Interviewer: The target is a type II toxin-antitoxin system PemK/MazF family toxin from Actinomycetota.

Target sequence: MNRGDVYSIILPQNAGHEISGKRFAVILQSDAFLPRSVVIIAPTSQSARPIVLRPQIEIGGDITRVVLDQVRAVSIDRLKDHIGTIEVHEQWAIDDAIRALFGLN

Starting minibinder: SEPEYVLNLFRIIAVIGDAESLRKAIEMMKSFKEYVKKNEPPEEAKRLMAEIDETIQLAKEALAAH

Predicted starting complex, target first:
């Protein structure tokens, strides 16, 4: 699995009212320097409010948003089906959103 | 750069992560620090390792508040 891959995932409910249940997740980092049992992901949501930290992507013809304000490190066992891979311009939008966050800070 | 991108992901988790993500990120950052030491030019590695250490400390403080 590579950065930009989209998987179906089951996320547990957290006390912070974070996205939970059956979702799609974009792989932000899965690397050879870490145990292959953990990945960094961002969940997606079609109902997410459009803010800078939630760049728009398309999955299977449907418009959704990558929720970068709910990034998680999760066990690889939570990833179920490989759905696809986001396009290069969508990767750039994610990079830009992350950069804007730290540029504003 | 790719190491800067990875560091920024850990910084996000240090600010917003739940307890489980914080625990995982702390362990992942230790491995990332060793990777940077082995694979980046010495001056860049020194700078990145210091920034990783700061981010580990932020994540530990966040975890303690949970």

Designer: All structures and binding outcomes here are computed predictions, with no experiment behind them.

Interviewer: What does Ile16→Thr do in the binder's first helix, where isoleucine rests against the target's Asp69 and Gln70?

Designer: Computed binding goes down sharply, and no reliable pose emerges. The smaller, more polar threonine may give up packing that this design depends on.

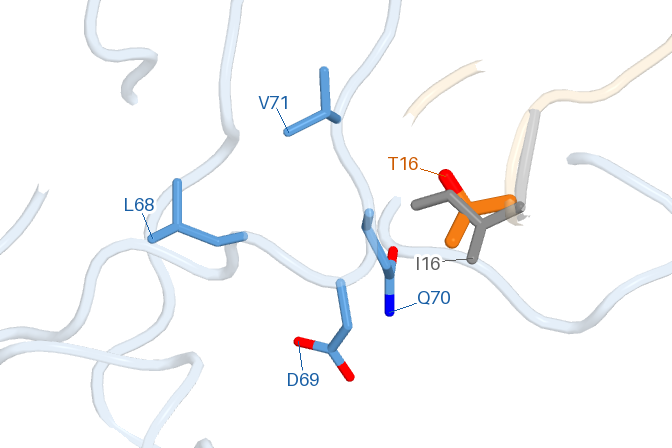
Ile16→Thr overlaid on the earlier pose, with the old side chain gray, the new one orange, and target Leu68, Asp69, Gln70 and Val71 blue. In every panel, a dashed line is a polar contact in that particular model; some don't hold up in repeat predictions, and the text doesn't count them.

Interviewer: What about Ile12→Met + Ser21→Leu + Met28→Tyr + Tyr35→Leu? Binder Ile12 meets target Val71, Ile98, Leu101 and Phe102. On the binder's second helix, Ser21 hydrogen-bonds to the target's Ala73 backbone, Met28 touches target Leu34, Val38 and Ile40, and Tyr35 meets target Phe33.

Designer: Predicted affinity is far lower, with no dependable placement. Leucine cannot make serine's side-chain hydrogen bond, but any of the four could be responsible.

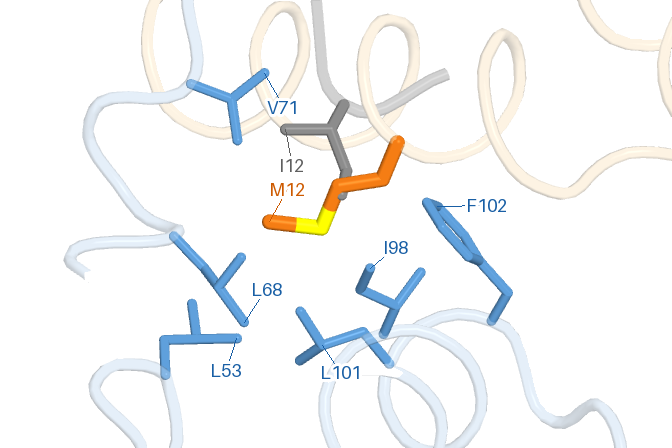
Ile12→Met among target Val71, Ile98, Leu101 and Phe102.

Interviewer: And Tyr5→Phe + Arg11→Gln + Lys24→Gln + Phe32→Trp? The first-helix tyrosine touches target Arg3, Leu28 and Ile98, and hydrogen-bonds to that leucine's backbone. The arginine meets target Phe102, the lysine target Val38, Ala73 and Val74, and the phenylalanine target Phe33.

Designer: Together they are expected to hurt badly. There is no trustworthy pose, and their effects cannot be separated.

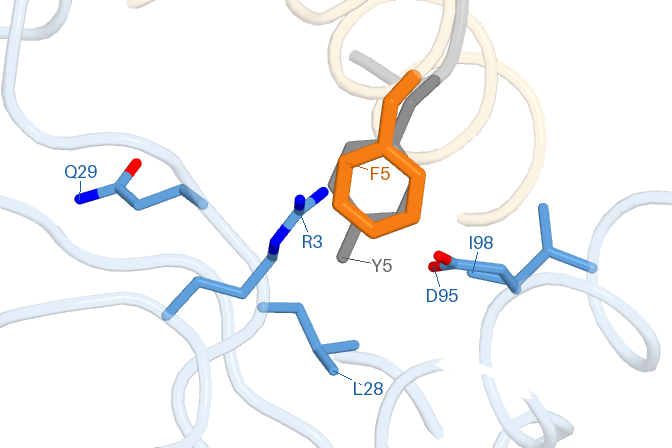
Tyr5→Phe beside target Arg3, Leu28 and Ile98.

Interviewer: How does Tyr5→Trp + Arg23→Glu + Ser31→Asn + Glu40→Ala fare? Beyond the tyrosine's contacts, there is only the serine grazing target Phe33 and Leu34.

Designer: Computed binding goes down. Tryptophan keeps the backbone hydrogen bond but trades packing against target Leu28 for Asp95, and the other three make no lasting contact. Binder Asn8 loses target Ile98, and binder Met28 loses target Leu34. The larger ring may fit less well, though this variant doesn't isolate it.

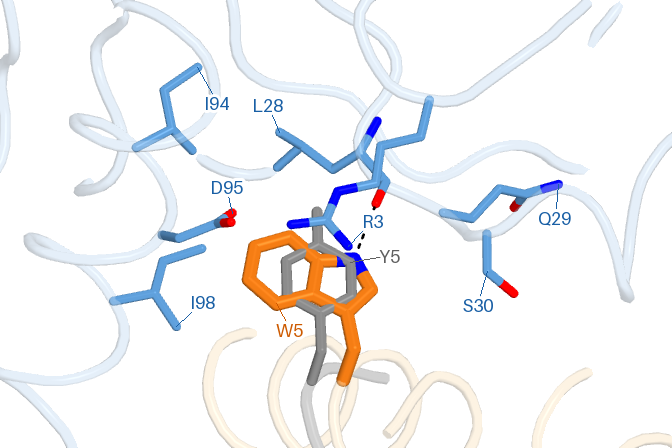
Tyr5→Trp with target Arg3, Leu28, Asp95 and Ile98.

Interviewer: What about Arg11→Ile alone, where the first helix lies against target Phe102?

Designer: Predicted affinity is much lower, and the binder has no convincing placement. Arginine's long, flexible chain may cover the aromatic ring in a way that short, branched isoleucine cannot.

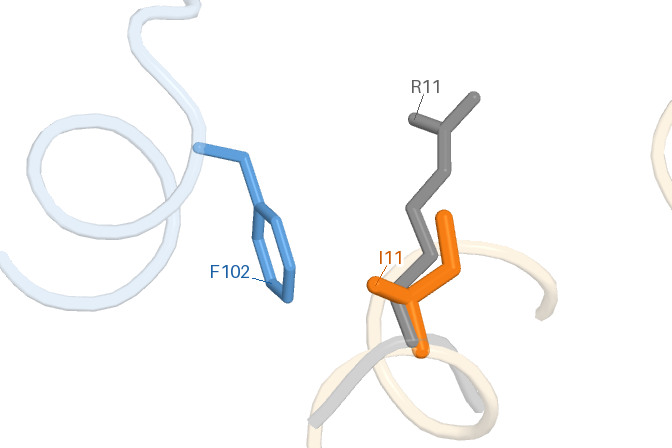
Arg11→Ile next to target Phe102.

Interviewer: And Ser21→Tyr, at the serine bonded to the target's Ala73 backbone?

Designer: It is expected to hurt greatly, again without a reliable pose. A position so near the target's strand probably lacks room for bulk, which would also fit the earlier variant containing leucine here.

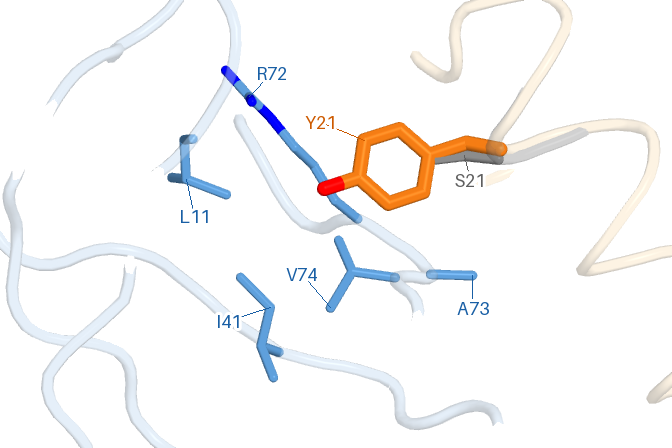
Ser21→Tyr overlaid on the earlier pose, near target Arg72, Ala73 and Val74.

Interviewer: One helical turn along is Lys24→Asn. The lysine lies against target Val38, Ala73 and Val74.

Designer: Computed binding goes up, and this variant replaces the starting design as the template for further substitutions. Asparagine lets go of target Val74, keeps the other two contacts and hydrogen-bonds to the Ala73 backbone. Binder Ser21 gains target Arg72, and binder Ser31 gains target Pro35. A short amide seems well suited to pairing with exposed strand backbone.

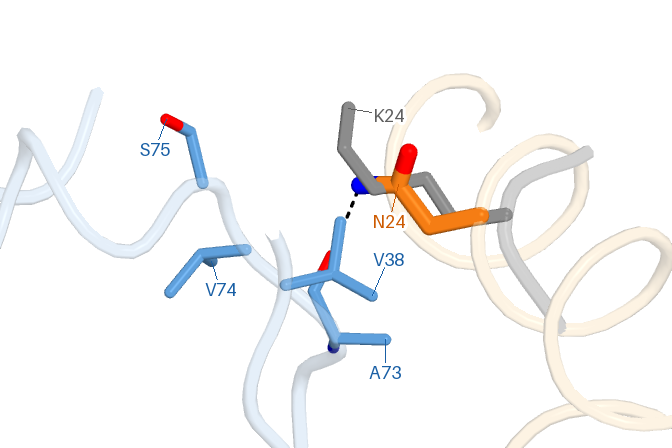
Lys24→Asn beside target Val38, Ala73 and Val74.

Interviewer: In this template, binder Met28 touches target Leu34, Pro35, Val38 and Ile40. What does Met28→Tyr do?

Designer: Predicted affinity is lower. Tyrosine adds a hydrogen bond to the target's Ser30 backbone but loses target Pro35. Its rigid ring probably follows this hydrophobic surface less well than flexible methionine.

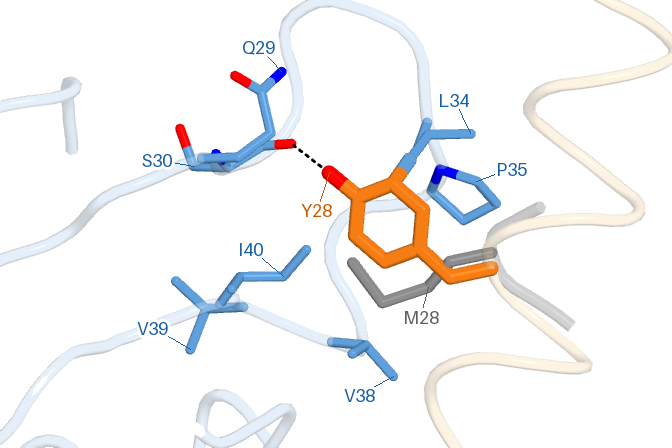
Met28→Tyr among target Ser30, Leu34, Pro35, Val38 and Ile40.

Interviewer: And Met28→Ile, against the same patch?

Designer: That is also expected to hurt. Isoleucine reaches only target Leu34 and Val38, while binder Ile13 loses target Ile40 and binder Ser31 loses target Pro35. Reach appears to matter as well as hydrophobicity.

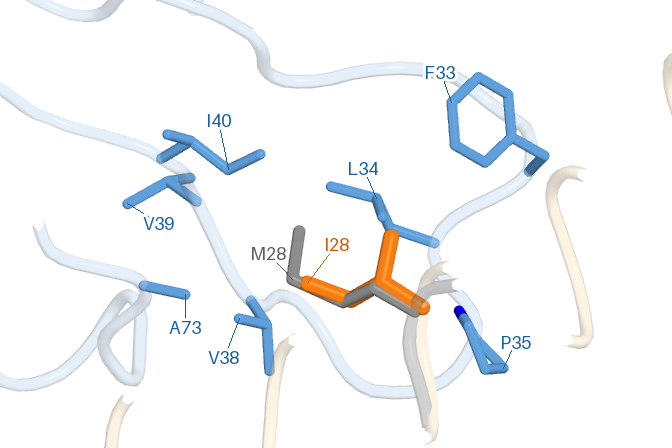
Met28→Ile with target Leu34, Pro35, Val38 and Ile40.

Interviewer: What about Tyr5→Leu, replacing the ring that meets target Arg3, Leu28 and Ile98?

Designer: Computed binding goes down. Leucine touches target Arg3, Asp95 and Ile98, and binder Leu9 also picks up that isoleucine, but both the packing and the hydrogen bond with target Leu28 disappear. Tyrosine's particular shape and polar tip may both count.

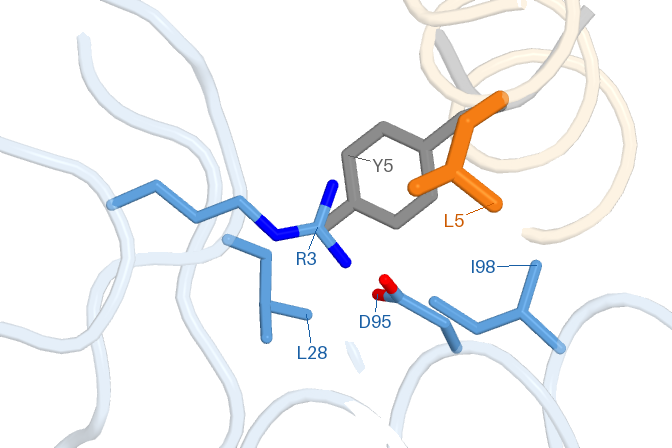
Tyr5→Leu near target Arg3, Leu28, Asp95 and Ile98.

Interviewer: And Phe32→Trp alone, where the second helix meets target Phe33?

Designer: Predicted affinity is about the same, so the template keeps phenylalanine. Tryptophan holds target Phe33 and adds Leu34, suggesting that this loop accommodates a larger ring without rewarding it.

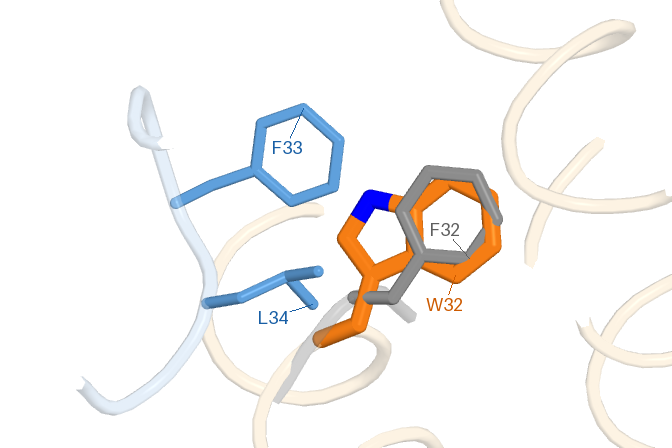
Phe32→Trp beside target Phe33 and Leu34.

Interviewer: How about Asn8→Ala + Val15→Ala + Ile16→Thr + Glu44→Thr? The asparagine touches target Ile98 and Phe102, and the isoleucine target Asp69, Gln70 and Val71. The other two have no stable contact.

Designer: Predicted affinity is higher, and all four enter the template. Binder Ala8 keeps only target Phe102, Thr16 merely brushes its former partners, and Ala15 and Thr44 remain without stable contacts. Binder Tyr5 leaves target Leu28 to lie against Asp95 and Arg99, hydrogen-bonding to the aspartate, while binder Ser31 loses target Pro35.

The tyrosine's new arrangement may contribute, but no single substitution can take credit. Ile16→Thr alone is expected to hurt the starting design badly, so its cost apparently depends on the surrounding sequence or is outweighed here.

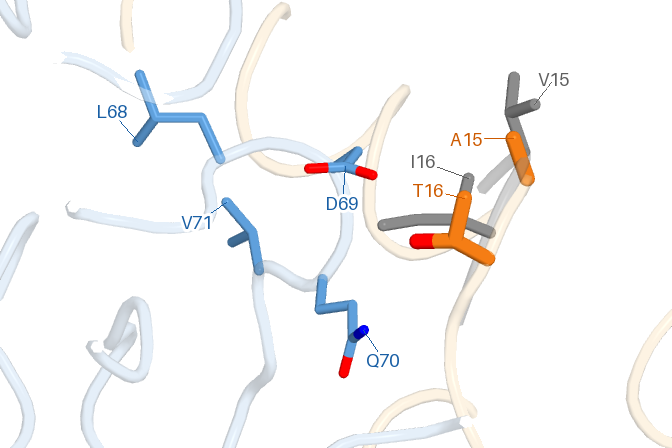
Ile16→Thr and Val15→Ala near target Asp69, Gln70 and Val71.

Interviewer: What happens with Phe10→Ile + Ile12→Asp + Asp18→Asn + Ser31→Asp? The phenylalanine meets target Ile40, and the isoleucine target Val71, Leu101 and Phe102. The loop aspartate grazes target Pro12 and Asn14, and the serine target Phe33 and Pro35.

Designer: Computed binding goes down steeply, and the pose shifts. Binder Ile10 still reaches target Ile40, but binder Asp12 retains only target Phe102, and the other two make little or no contact. Placing a charge in a hydrophobic patch is a plausible cause, though it isn't isolated.

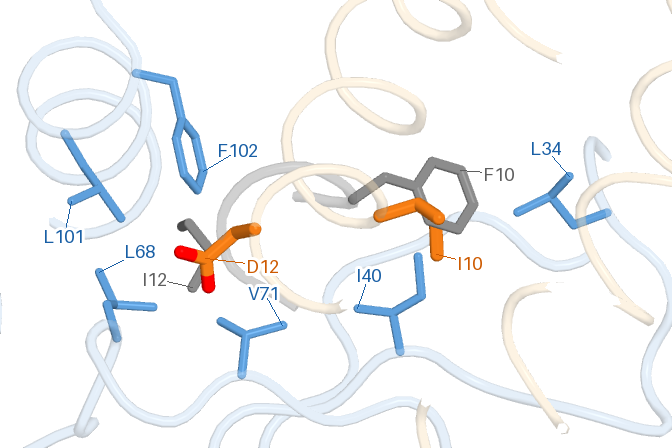
Ile12→Asp and Phe10→Ile with target Ile40, Val71, Leu101 and Phe102.

Interviewer: And Arg11→Lys + Ile13→Gln + Phe32→Trp + Tyr35→Phe? The first-helix isoleucine touches target Ile40, Val71, Arg72 and Ala73. The arginine meets target Phe102, and both aromatics meet target Phe33.

Designer: This set is expected to hurt severely. Glutamine hydrogen-bonds to the target's Ala73 backbone but gives up packing there and on target Ile40, while the other three keep their partners. Binder Tyr5 also loses its bond to target Asp95. Polarity at position 13 is a reasonable suspect, but only the tryptophan has appeared alone, with little effect on an earlier template.

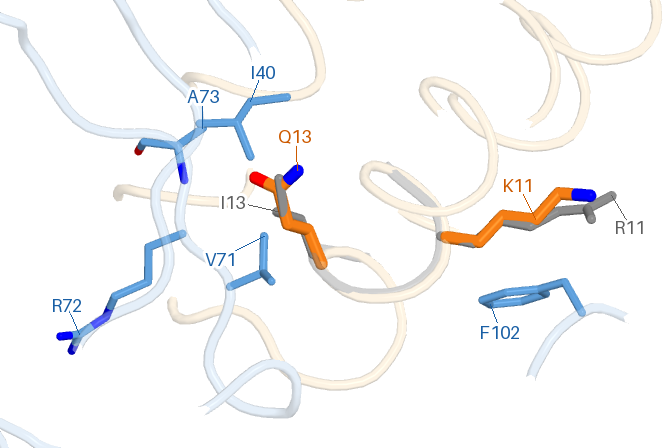
Ile13→Gln and Arg11→Lys with target Ile40, Val71, Ala73 and Phe102.

Interviewer: What about Ala25→Val? That second-helix alanine only skims target Ala73.

Designer: Predicted affinity is far lower. Valine skims the same residue, so the contacts don't explain it. Its branched side chain might disturb the binder's own helix packing.

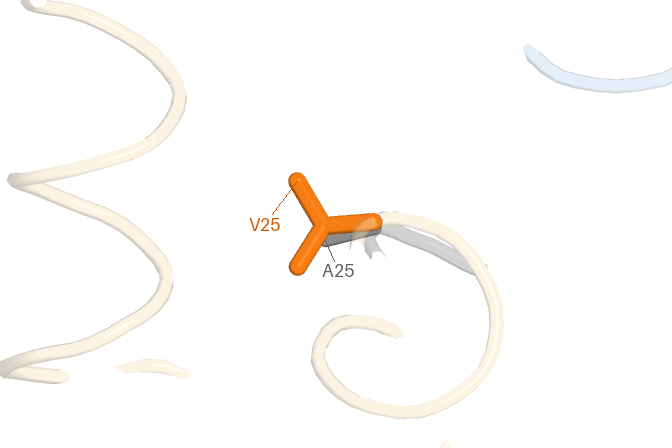
Ala25→Val, with no target residue near enough to be drawn.

Interviewer: And Glu20→Asn? This second-helix glutamate lies against target Arg78 and forms a salt bridge with it.

Designer: Computed binding goes down a long way. Asparagine loses the arginine and only brushes target Ala73. Binder Tyr5 switches its hydrogen bond from target Asp95 back to Leu28, and binder Ile13 loses target Arg72. The missing charge pair is the likeliest reason.

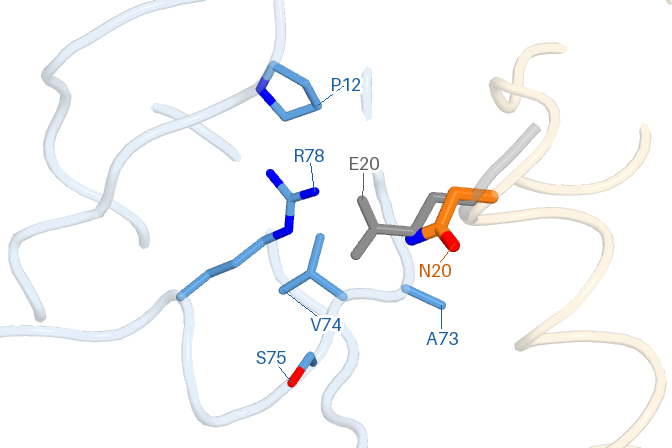
Glu20→Asn near target Ala73 and Arg78.

Interviewer: Which design comes out best overall?

Designer: The template carrying Asn8→Ala + Val15→Ala + Ile16→Thr + Lys24→Asn + Glu44→Thr. Its predicted affinity is far higher than the starting design's, and its interface is modelled with confidence.

Final sequence: SEPEYVLALFRIIAATGDAESLRNAIEMMKSFKEYVKKNEPPETAKRLMAEIDETIQLAKEALAAH

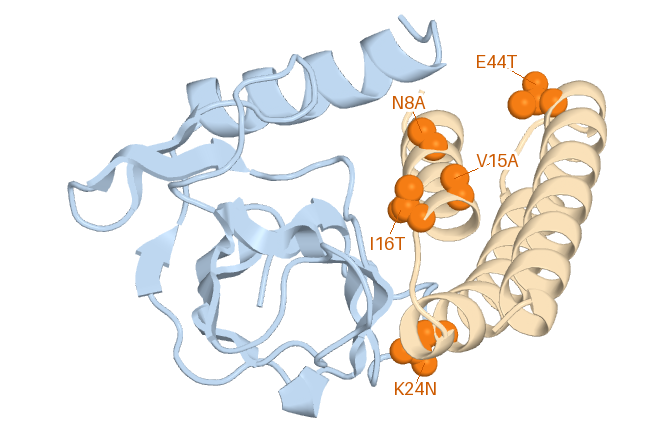
The final complex, with the target pale blue, the binder pale orange and side chains that differ from the start as orange spheres.

Interviewer: So what does this target want from a binder?

Designer: The predictions favor a hydrophobic center, with binder Leu9, Phe10, Ile12 and Ile13 covering target Leu28, Ile40, Val71, Ile98, Leu101 and Phe102. Beside it, they favor flexible methionine at binder position 28, and aromatics at 32 and 35 against target Phe33.

Around that center, binder Tyr5 bonds to target Asp95, binder Arg11 lies against target Phe102, and binder Glu20 pairs with target Arg78. The binder's small, polar Ser21 and Asn24 both bond to the target's Ala73 backbone.

The predictions argue against added bulk at binder positions 21 and 25, shorter aliphatic replacements at 5, 11 and 28, tyrosine at 28, and losing the acid at 20. Less certainly, since those substitutions come in groups, they disfavor charged or polar side chains at 12 and 13.